Changing a minibinder against a histidine phosphatase family protein

The target was a histidine phosphatase family protein from Kordiimonadaceae.

Target sequence: MKTLYFLRHAKSDWSDFSAPDYQRPLNDRGRRACLKIGRAMSRLSIEPQMVLCSTAVRAEETLDRVMEAGGLDWQVTPENGLYGAGAGRILSLVRQQPDSLNSLMLVGHNPGFQDLVIGLSGGESDAGMLDRVMRKLPTGAFAEITFDVPTFREIGLGDGTLTRFIKPKDKTMV

Starting minibinder: MSAEIAYALFLIRALLYFGASPEEYERYRERLIEIARSGDEEEMERFAEELRREGRRYFEKFYERQ

This is the structural model for those sequences.
């Protein structure tokens, strides 16, 4: 069994029009959301064996704050290939991961994240959860997809089961 | 609603999301309604299989541009 986690970076600050997009930081709402996300990851016992994080400042800041808030000690590898990546590039990166790895978290951006989550989700997925992802994968959203395959290379479109989808604004805490 | 019906509806909406025409979407949606009303589970399975094949075709085109 292989598990993919997707974490879209938290809400970012648009107030500085002259700053490069790459360096755009989180805003106050985004930072508060990271507290909620990190506590949820701890409560749900989310334990990726590896985290690939976009090198954008907002993605790195999201991951750092989430890990701090949840007391999490995940293994993190910066991955520039996630910055602005489309679903095809993200899937290619996932398929290159070692066979010994069973769980992987990606921290990154839309539309690639939403597109790929939609594309990977198969018929065992909860219908309500699929509907919510189709409408929006917002900033700070977290998705968990499982695959009954022995390697990441075998992951294909429609092969996964969307098992979790949570957002900072969700009223229900697991 | 059965899990197969719910997933077929998701696939039809995903086709539109990835570039199918509104006319194509409506044709699939009408077929889903007919099959669901009939209660024919084997026809539903065949239809879902067709939708998965179409989904792969649209995703391949979409992903090749990524």
């Amino acid at each position: 069994m292989k598990t993919l986690y997707f974490l879209r970076h938290a809400k970012s600050d648009w107030s500085d029009f002259s700053a490069p997009d790459y360096q755009r930081p989180l805003n106050d709402r985004g930072r508060r959301a990271c507290l909620k996300i990190g506590r949820a990851m701890s409560r749900l016992s989310i334990e990726p064996q590896m985290v690939l994080c976009s090198t954008a400042v907002r993605a790195e800041e999201t991951l750092d704050r989430v890990m701090e808030a949840g007391g999490l000690d995940w293994q993190v590898t910066p991955e520039n290939g996630l910055y602005g990546a489309g679903a095809g590039r993200i899937l290619s990166l996932v398929r290159q991961q070692p066979d010994s790895l069973n769980s992987l978290m990606l921290v990154g951006h839309n539309p690639g994240f939403q597109d790929l989550v939609i594309g990977l989700s198969g018929g065992e997925s909860d219908a309500g959860m699929l509907d919510r992802v189709m409408r929006k994968l917002p900033t700070g959203a977290f998705a968990e997809i499982t695959f009954d395959v022995p390697t990441f290379r075998e992951i294909g479109l429609g092969d996964g089961t969307l098992t979790r989808f949570i957002k900072p604004k969700d009223k229900t805490m697991v | 609603m059965s899990a197969e019906i719910a997933y077929a509806l998701f696939l039809i909406r995903a086709l539109l999301y990835f570039g199918a025409s509104p006319e194509e979407y409506e044709r699939y949606r009408e077929r889903l309604i007919e099959i669901a009303r009939s209660g024919d589970e084997e026809e539903m399975e065949r239809f879902a299989e067709e939708l998965r094949r179409e989904g792969r075709r649209y995703f391949e085109k979409f992903y090749e541009r990524q």

All the structures and binding outcomes here were computed, and none was measured.

1. We began with F10L/Y17E/F62H. The binder's Phe10, in helix 1, lay against target Ile118, Leu130 and Met134. Nearby, Tyr17 hydrogen-bonded to target Asp115 and touched Ile118 and Met134, while Phe62, in helix 3, also met Asp115. The predicted affinity class was severely compromised, and the mutant could not be placed reliably. Glutamate beside Asp115 may have been repelled, though three rings changed at once.

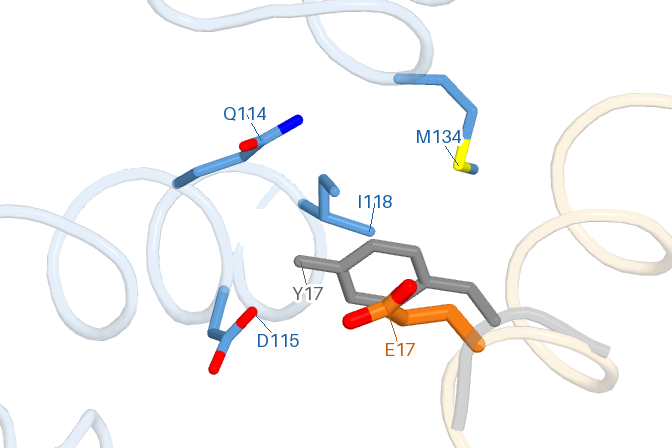
Y17E laid onto the earlier pose near Asp115, Ile118 and Met134, with the old side chain gray, the new one orange and target residues blue. Here and below, any dashes link polar atoms that lie close in one sampled model; some don't hold up in repeat predictions, and the text doesn't count them.

2. Y17F/F62Y took a hydroxyl from one of those rings beside target Asp115 and added one to the other. It seemed to diminish predicted affinity sharply, again without a dependable pose. Phe17 could not donate the hydrogen bond, a plausible cause, although Tyr62 may also have contributed.

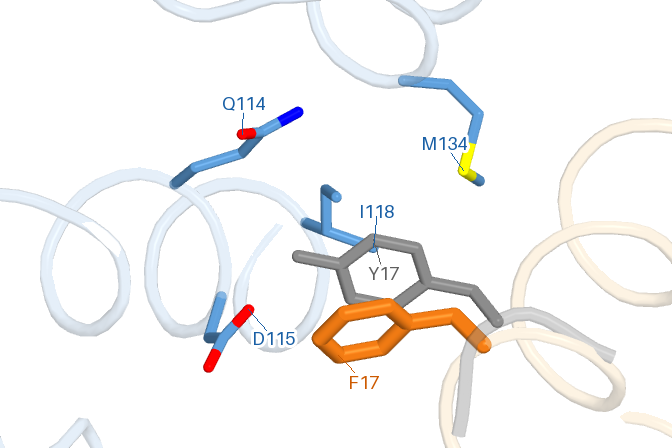
Y17F laid onto the earlier pose near target Asp115, Ile118 and Met134.

3. A14E/Y17H replaced the same tyrosine along with Ala14, which grazed target Ile118 and Met134. Put simply, the binder was expected to stick far less tightly. Its placement was uncertain, but glutamate may have been unwelcome beside those greasy residues, and histidine too short for Asp115. We kept the starting design.

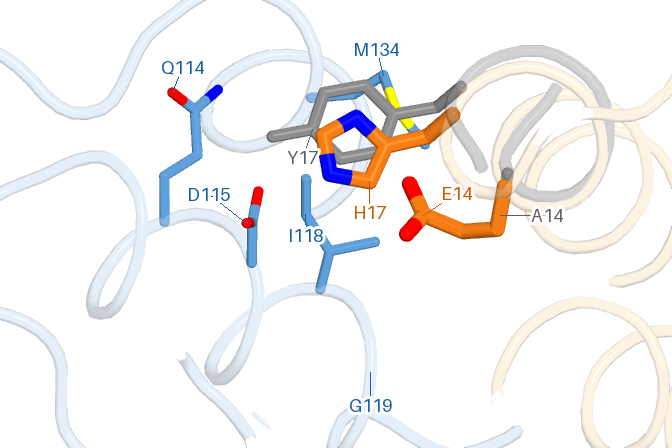
A14E/Y17H laid onto the earlier pose near target Asp115, Ile118 and Met134.

4. G55R/Y63F changed helix 3, where Gly55 had no lasting contact and Tyr63 rested on target Gly88. The predicted affinity class improved, making this the best design so far. Arg55 hydrogen-bonded to the target backbone at Ile118, Gly119 and Ser121, and Phe63 nestled against Ala87, Gly88, Leu91 and Leu157. Either the added bonds or the fuller nonpolar packing could have helped.

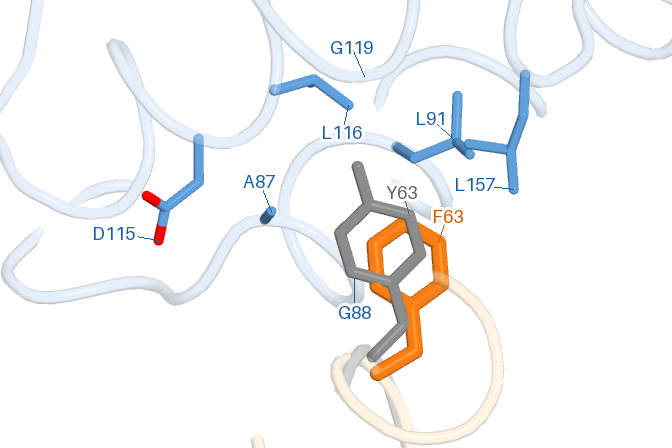
Y63F with target Ala87, Gly88, Leu91 and Leu157.

5. R13H replaced a helix 1 arginine that formed a salt bridge with target Asp131 and leaned on Met134. It seemed to diminish modelled affinity and was dropped. Histidine made no salt bridge and only brushed Met134, probably because it is shorter and mostly uncharged.

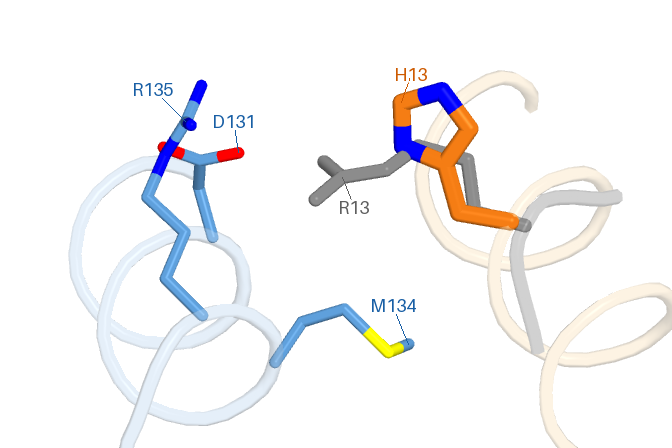
R13H with target Asp131 and Met134.

6. Next came Y7Q/F18I/R56Y. In helix 1, Tyr7 covered target Gly122 and Gly123, hydrogen-bonding to the latter's backbone, and Phe18 covered Asp115, Ile118 and Gly119. Arg56 grazed target Leu157. In short, the mutant was predicted to hold much less tightly, with no trustworthy pose. Glycines leave backbone exposed for flat rings to lie on, so losing two such rings was a possible cause.

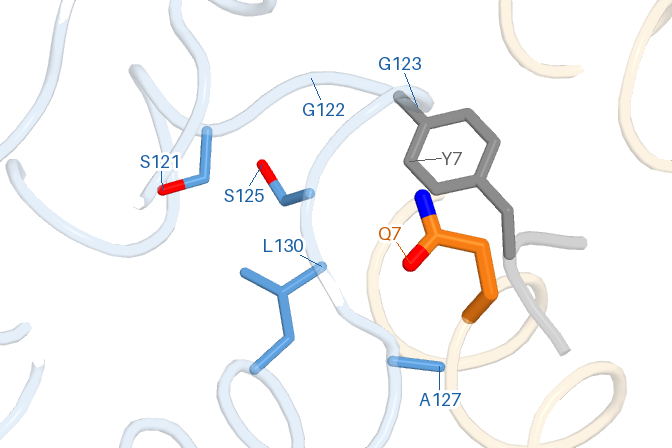
Y7Q with target Gly122, Gly123 and Leu130.

7. R55A trimmed the arginine bonded to the target backbone at Ile118, Gly119 and Ser121. The predicted affinity class was essentially unaltered, so we retained Arg55. Alanine made no lasting contact, and the binder's Tyr7 switched its hydrogen bond from target Gly123 to Ser121. The arginine's bonds apparently mattered little here, which pointed to Y63F as the useful change in mutant 4.

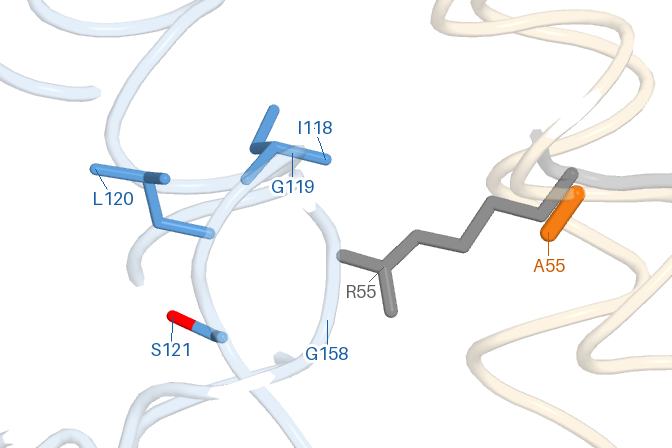
R55A with target Ile118, Gly119 and Ser121.

8. F10Y/R55V changed that arginine again, together with the ring lying on target Ile118, Leu130 and Met134. The pair seemed to diminish computed affinity greatly. Val55 lost contact, while Tyr10 stayed on Leu130 and Met134 but traded its packing on Ile118 for a backbone hydrogen bond. Since Ala55 had been tolerated, a hydroxyl in this greasy patch was the likelier problem, although valine also suits helices poorly.

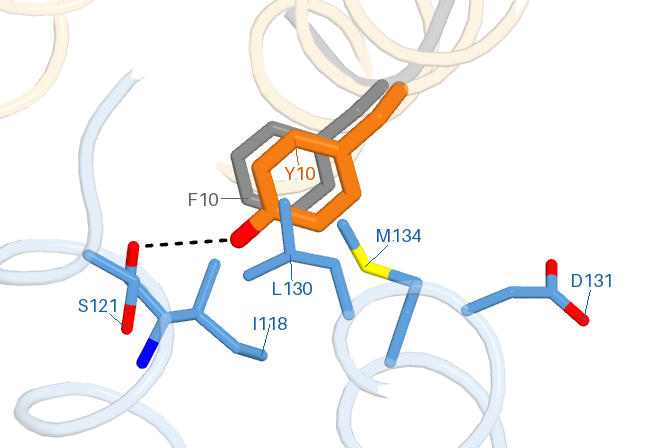
F10Y with target Ile118, Leu130 and Met134.

9. Y7K/F63Y replaced the tyrosine over target Gly122 and Gly123, and the phenylalanine against Ala87, Gly88, Leu91 and Leu157. Put simply, the binder was expected to stick far less tightly. Lys7 touched only Gly123, and Tyr63 lost both leucines. Thinner packing at both sites probably contributed.

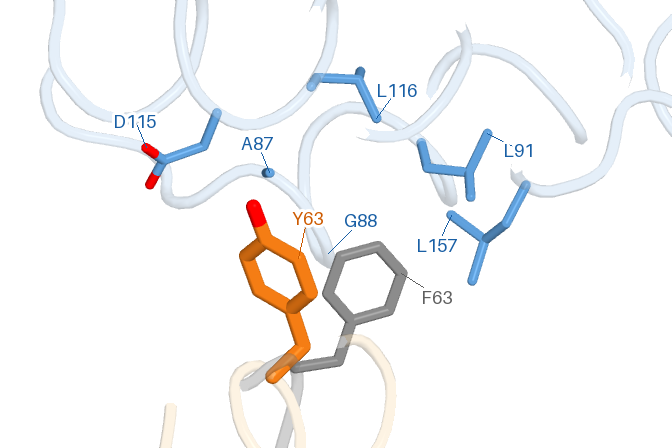
F63Y with target Ala87, Gly88, Leu91 and Leu157.

10. E4L/R13L/Y17R changed three helix 1 residues. Glu4 had no regular contact, Arg13 paired with target Asp131, and Tyr17 bonded to Asp115. The predicted affinity class improved greatly, and this became the best design so far. Arg17 formed a salt bridge with target Asp115, hydrogen-bonded to Gln114 and lay along Ile118. Leu13 kept only Met134, Leu4 stayed clear, and the binder's Phe59 gained target Ala87. The new charge pair was the most plausible source of the gain, though it was not tested alone.

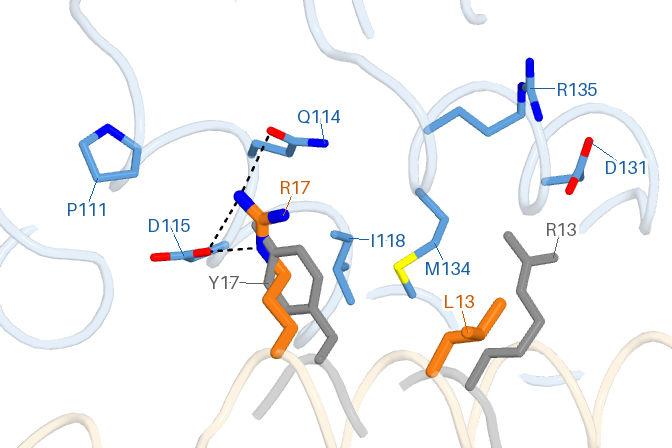
R13L/Y17R with target Gln114, Asp115, Ile118, Asp131 and Met134.

11. Y7F removed the hydroxyl from a ring that now touched target Gly122, Gly123 and Leu130 and bonded to the Gly123 backbone. It seemed to enhance predicted affinity, and we carried it forward. Phe7 kept all three packing partners without the bond, and the binder's Arg55 settled against target Gly119. The ring apparently did the work, and the hydroxyl's bond may not have repaid the cost of shedding water.

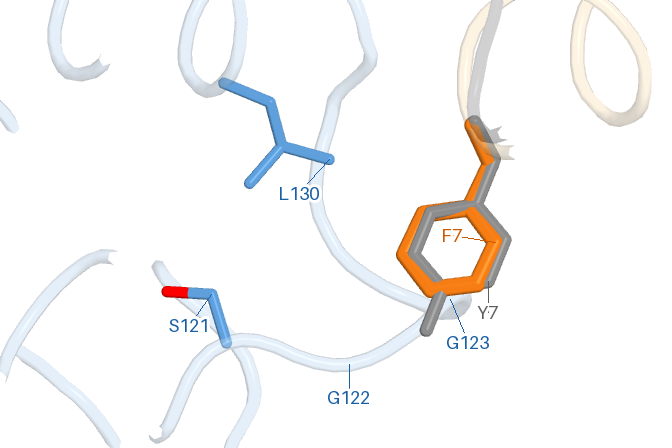
Y7F with target Gly122, Gly123 and Leu130.

12. P22R/I33A/A48I changed two residues in helix 2 and one in helix 3, none in regular contact with the target. Simply put, the binder was predicted to stick about as before, and we did not adopt the changes. The new side chains also stayed off the interface, which probably explained the result.

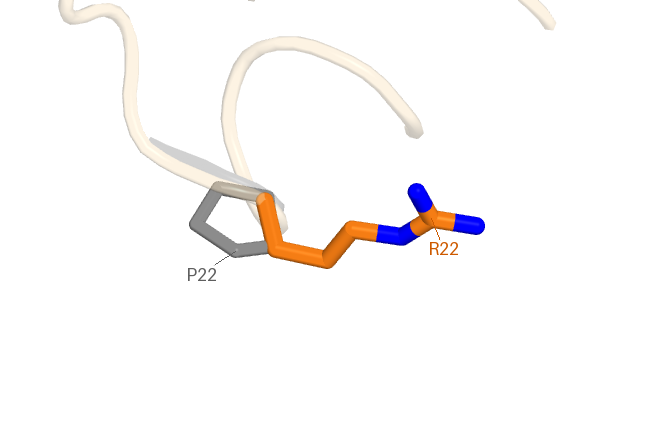
P22R, with no target residue close enough to be drawn.

13. In R17Y/F18V/F59I, the outgoing Arg17 engaged target Gln114, Asp115 and Ile118, and Phe18 covered Asp115, Ile118 and Gly119. Phe59, in helix 3, touched target Ala87, Gly88, Leu116 and Leu157. The modelled affinity class was badly compromised, and no reliable pose emerged. Giving up a salt bridge while shrinking two rings offered several explanations that could not be separated.

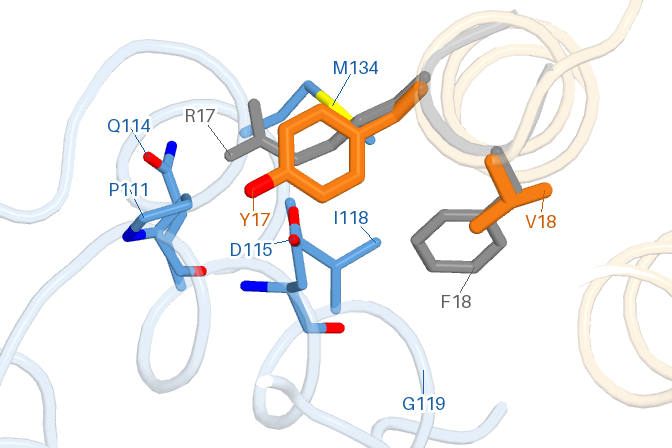
R17Y/F18V laid onto the earlier pose near target Gln114, Asp115, Ile118 and Gly119.

14. L13K/E43A/F62K replaced the leucine on target Met134 and two helix 3 residues that had no lasting contact at this stage. It seemed to enhance computed affinity and became the best design so far. Lys13 restored the salt bridge to target Asp131 while still touching Met134, and Ala43 and Lys62 stayed off the target. The bridge probably helped, although the other changes also made the binder more positive.

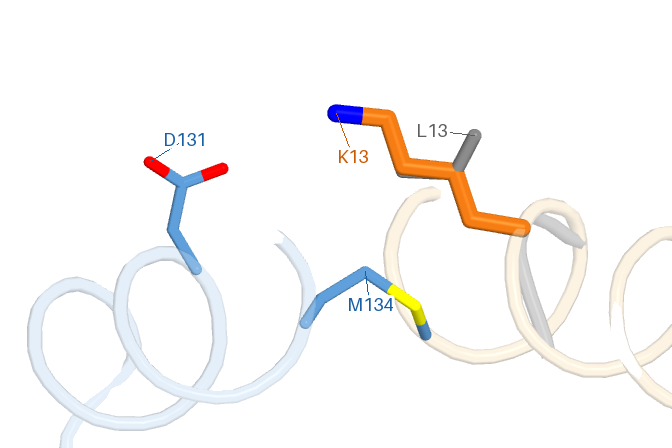
L13K with target Asp131 and Met134.

15. R17Y/R55Q replaced two arginines, one paired with target Asp115 and the other bonded to the backbone of Ile118 and Ser121. Put simply, the mutant was expected to stick much less tightly. Tyr17 hydrogen-bonded to Asp115 but offered no charge, and Gln55 only skimmed Ile118 and Gly119. The binder's Lys13 and Phe59 lost target Met134 and Leu116, respectively, although Arg56 gained a bond to the Leu157 backbone. Given the earlier tolerance of Ala55, losing Arg17 looked the more likely cause.

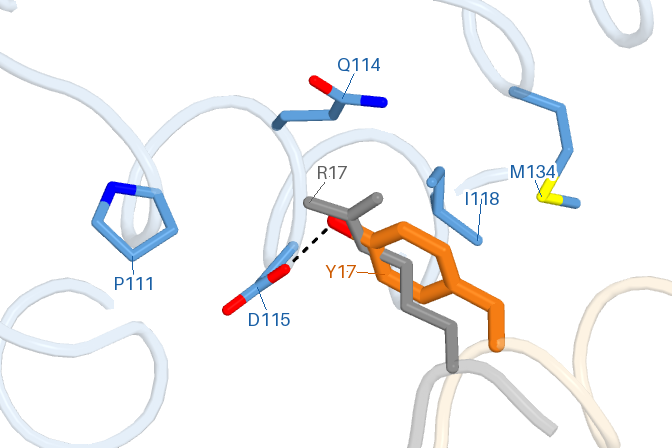
R17Y with target Gln114, Asp115, Ile118 and Met134.

16. A14S/F18L changed the alanine grazing target Ile118 and Met134, and the ring over Asp115, Ile118 and Gly119. The predicted affinity class was compromised. Ser14 grazed the same residues, but Leu18 lost steady contact. The binder's Phe59 shifted from target Gly119 to Gly88, and Arg55 gained a bond to the Gly119 backbone. Leucine presumably could not cover what the ring had, though serine may have contributed.

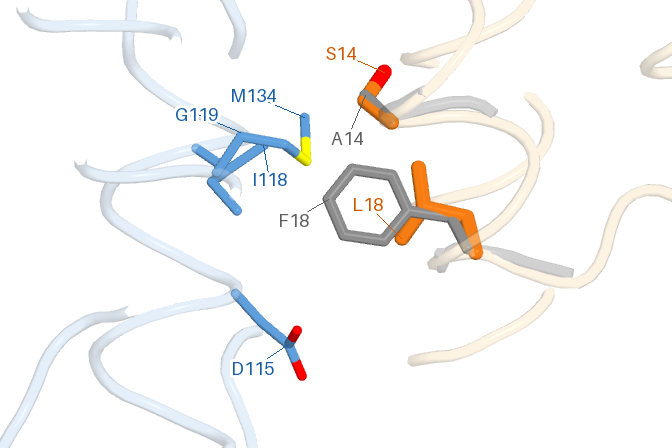
A14S/F18L with target Asp115, Ile118, Gly119 and Met134.

17. K13M/F59R replaced the lysine paired with target Asp131 and the ring among Ala87, Leu116, Gly119 and Leu157. It seemed to diminish predicted affinity drastically, leaving the pose uncertain. An uncharged Leu13 had been workable, so placing arginine's charge in a nonpolar site was the stronger suspect.

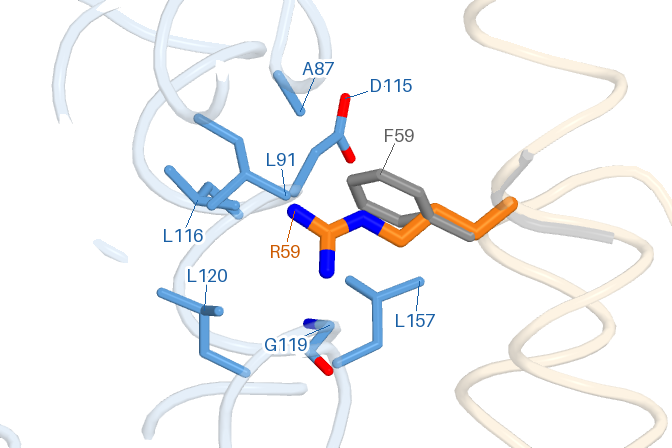
F59R laid onto the earlier pose near target Ala87, Leu116, Gly119 and Leu157.

The best design overall was mutant 14, which carried E4L/Y7F/R13K/Y17R/E43A/G55R/F62K/Y63F. It was predicted to bind far better than the starting design, with a confidently modelled interface.

Final sequence: MSALIAFALFLIKALLRFGASPEEYERYRERLIEIARSGDEEAMERFAEELRRERRRYFEKKFERQ

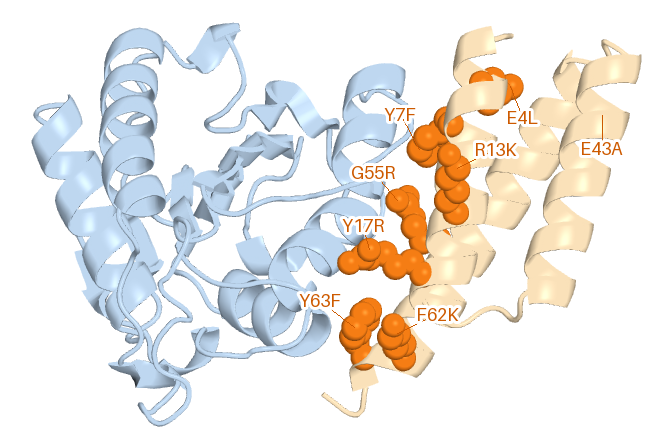
The final complex, with the target pale blue, the binder pale orange and side chains that differ from the start as orange spheres.

What did this target want? The predictions favored phenylalanines on its nonpolar and glycine-rich surfaces. From helix 1, Phe7 covered target Gly122, Gly123 and Leu130, Phe10 covered Ile118, Leu130 and Met134, and Phe18 lay over Asp115, Ile118 and Gly119. From helix 3, Phe59 met target Ala87, Leu116, Gly119 and Leu157, while Phe63 ended up against Ala87 and Asp115.

They also favored long, positive side chains facing the target's aspartates: Arg17 for Asp115, and lysine or arginine at binder position 13 for Asp131. The binder's Arg55 reached the target backbone but appeared dispensable when swapped for alanine.

The predictions argued against tyrosine at binder position 7 and histidine at 13. On evidence from combined changes only, they also disfavored hydroxyls on the rings at 10 and 63, smaller or charged replacements for the five phenylalanines, and a neutral or acidic residue at 17.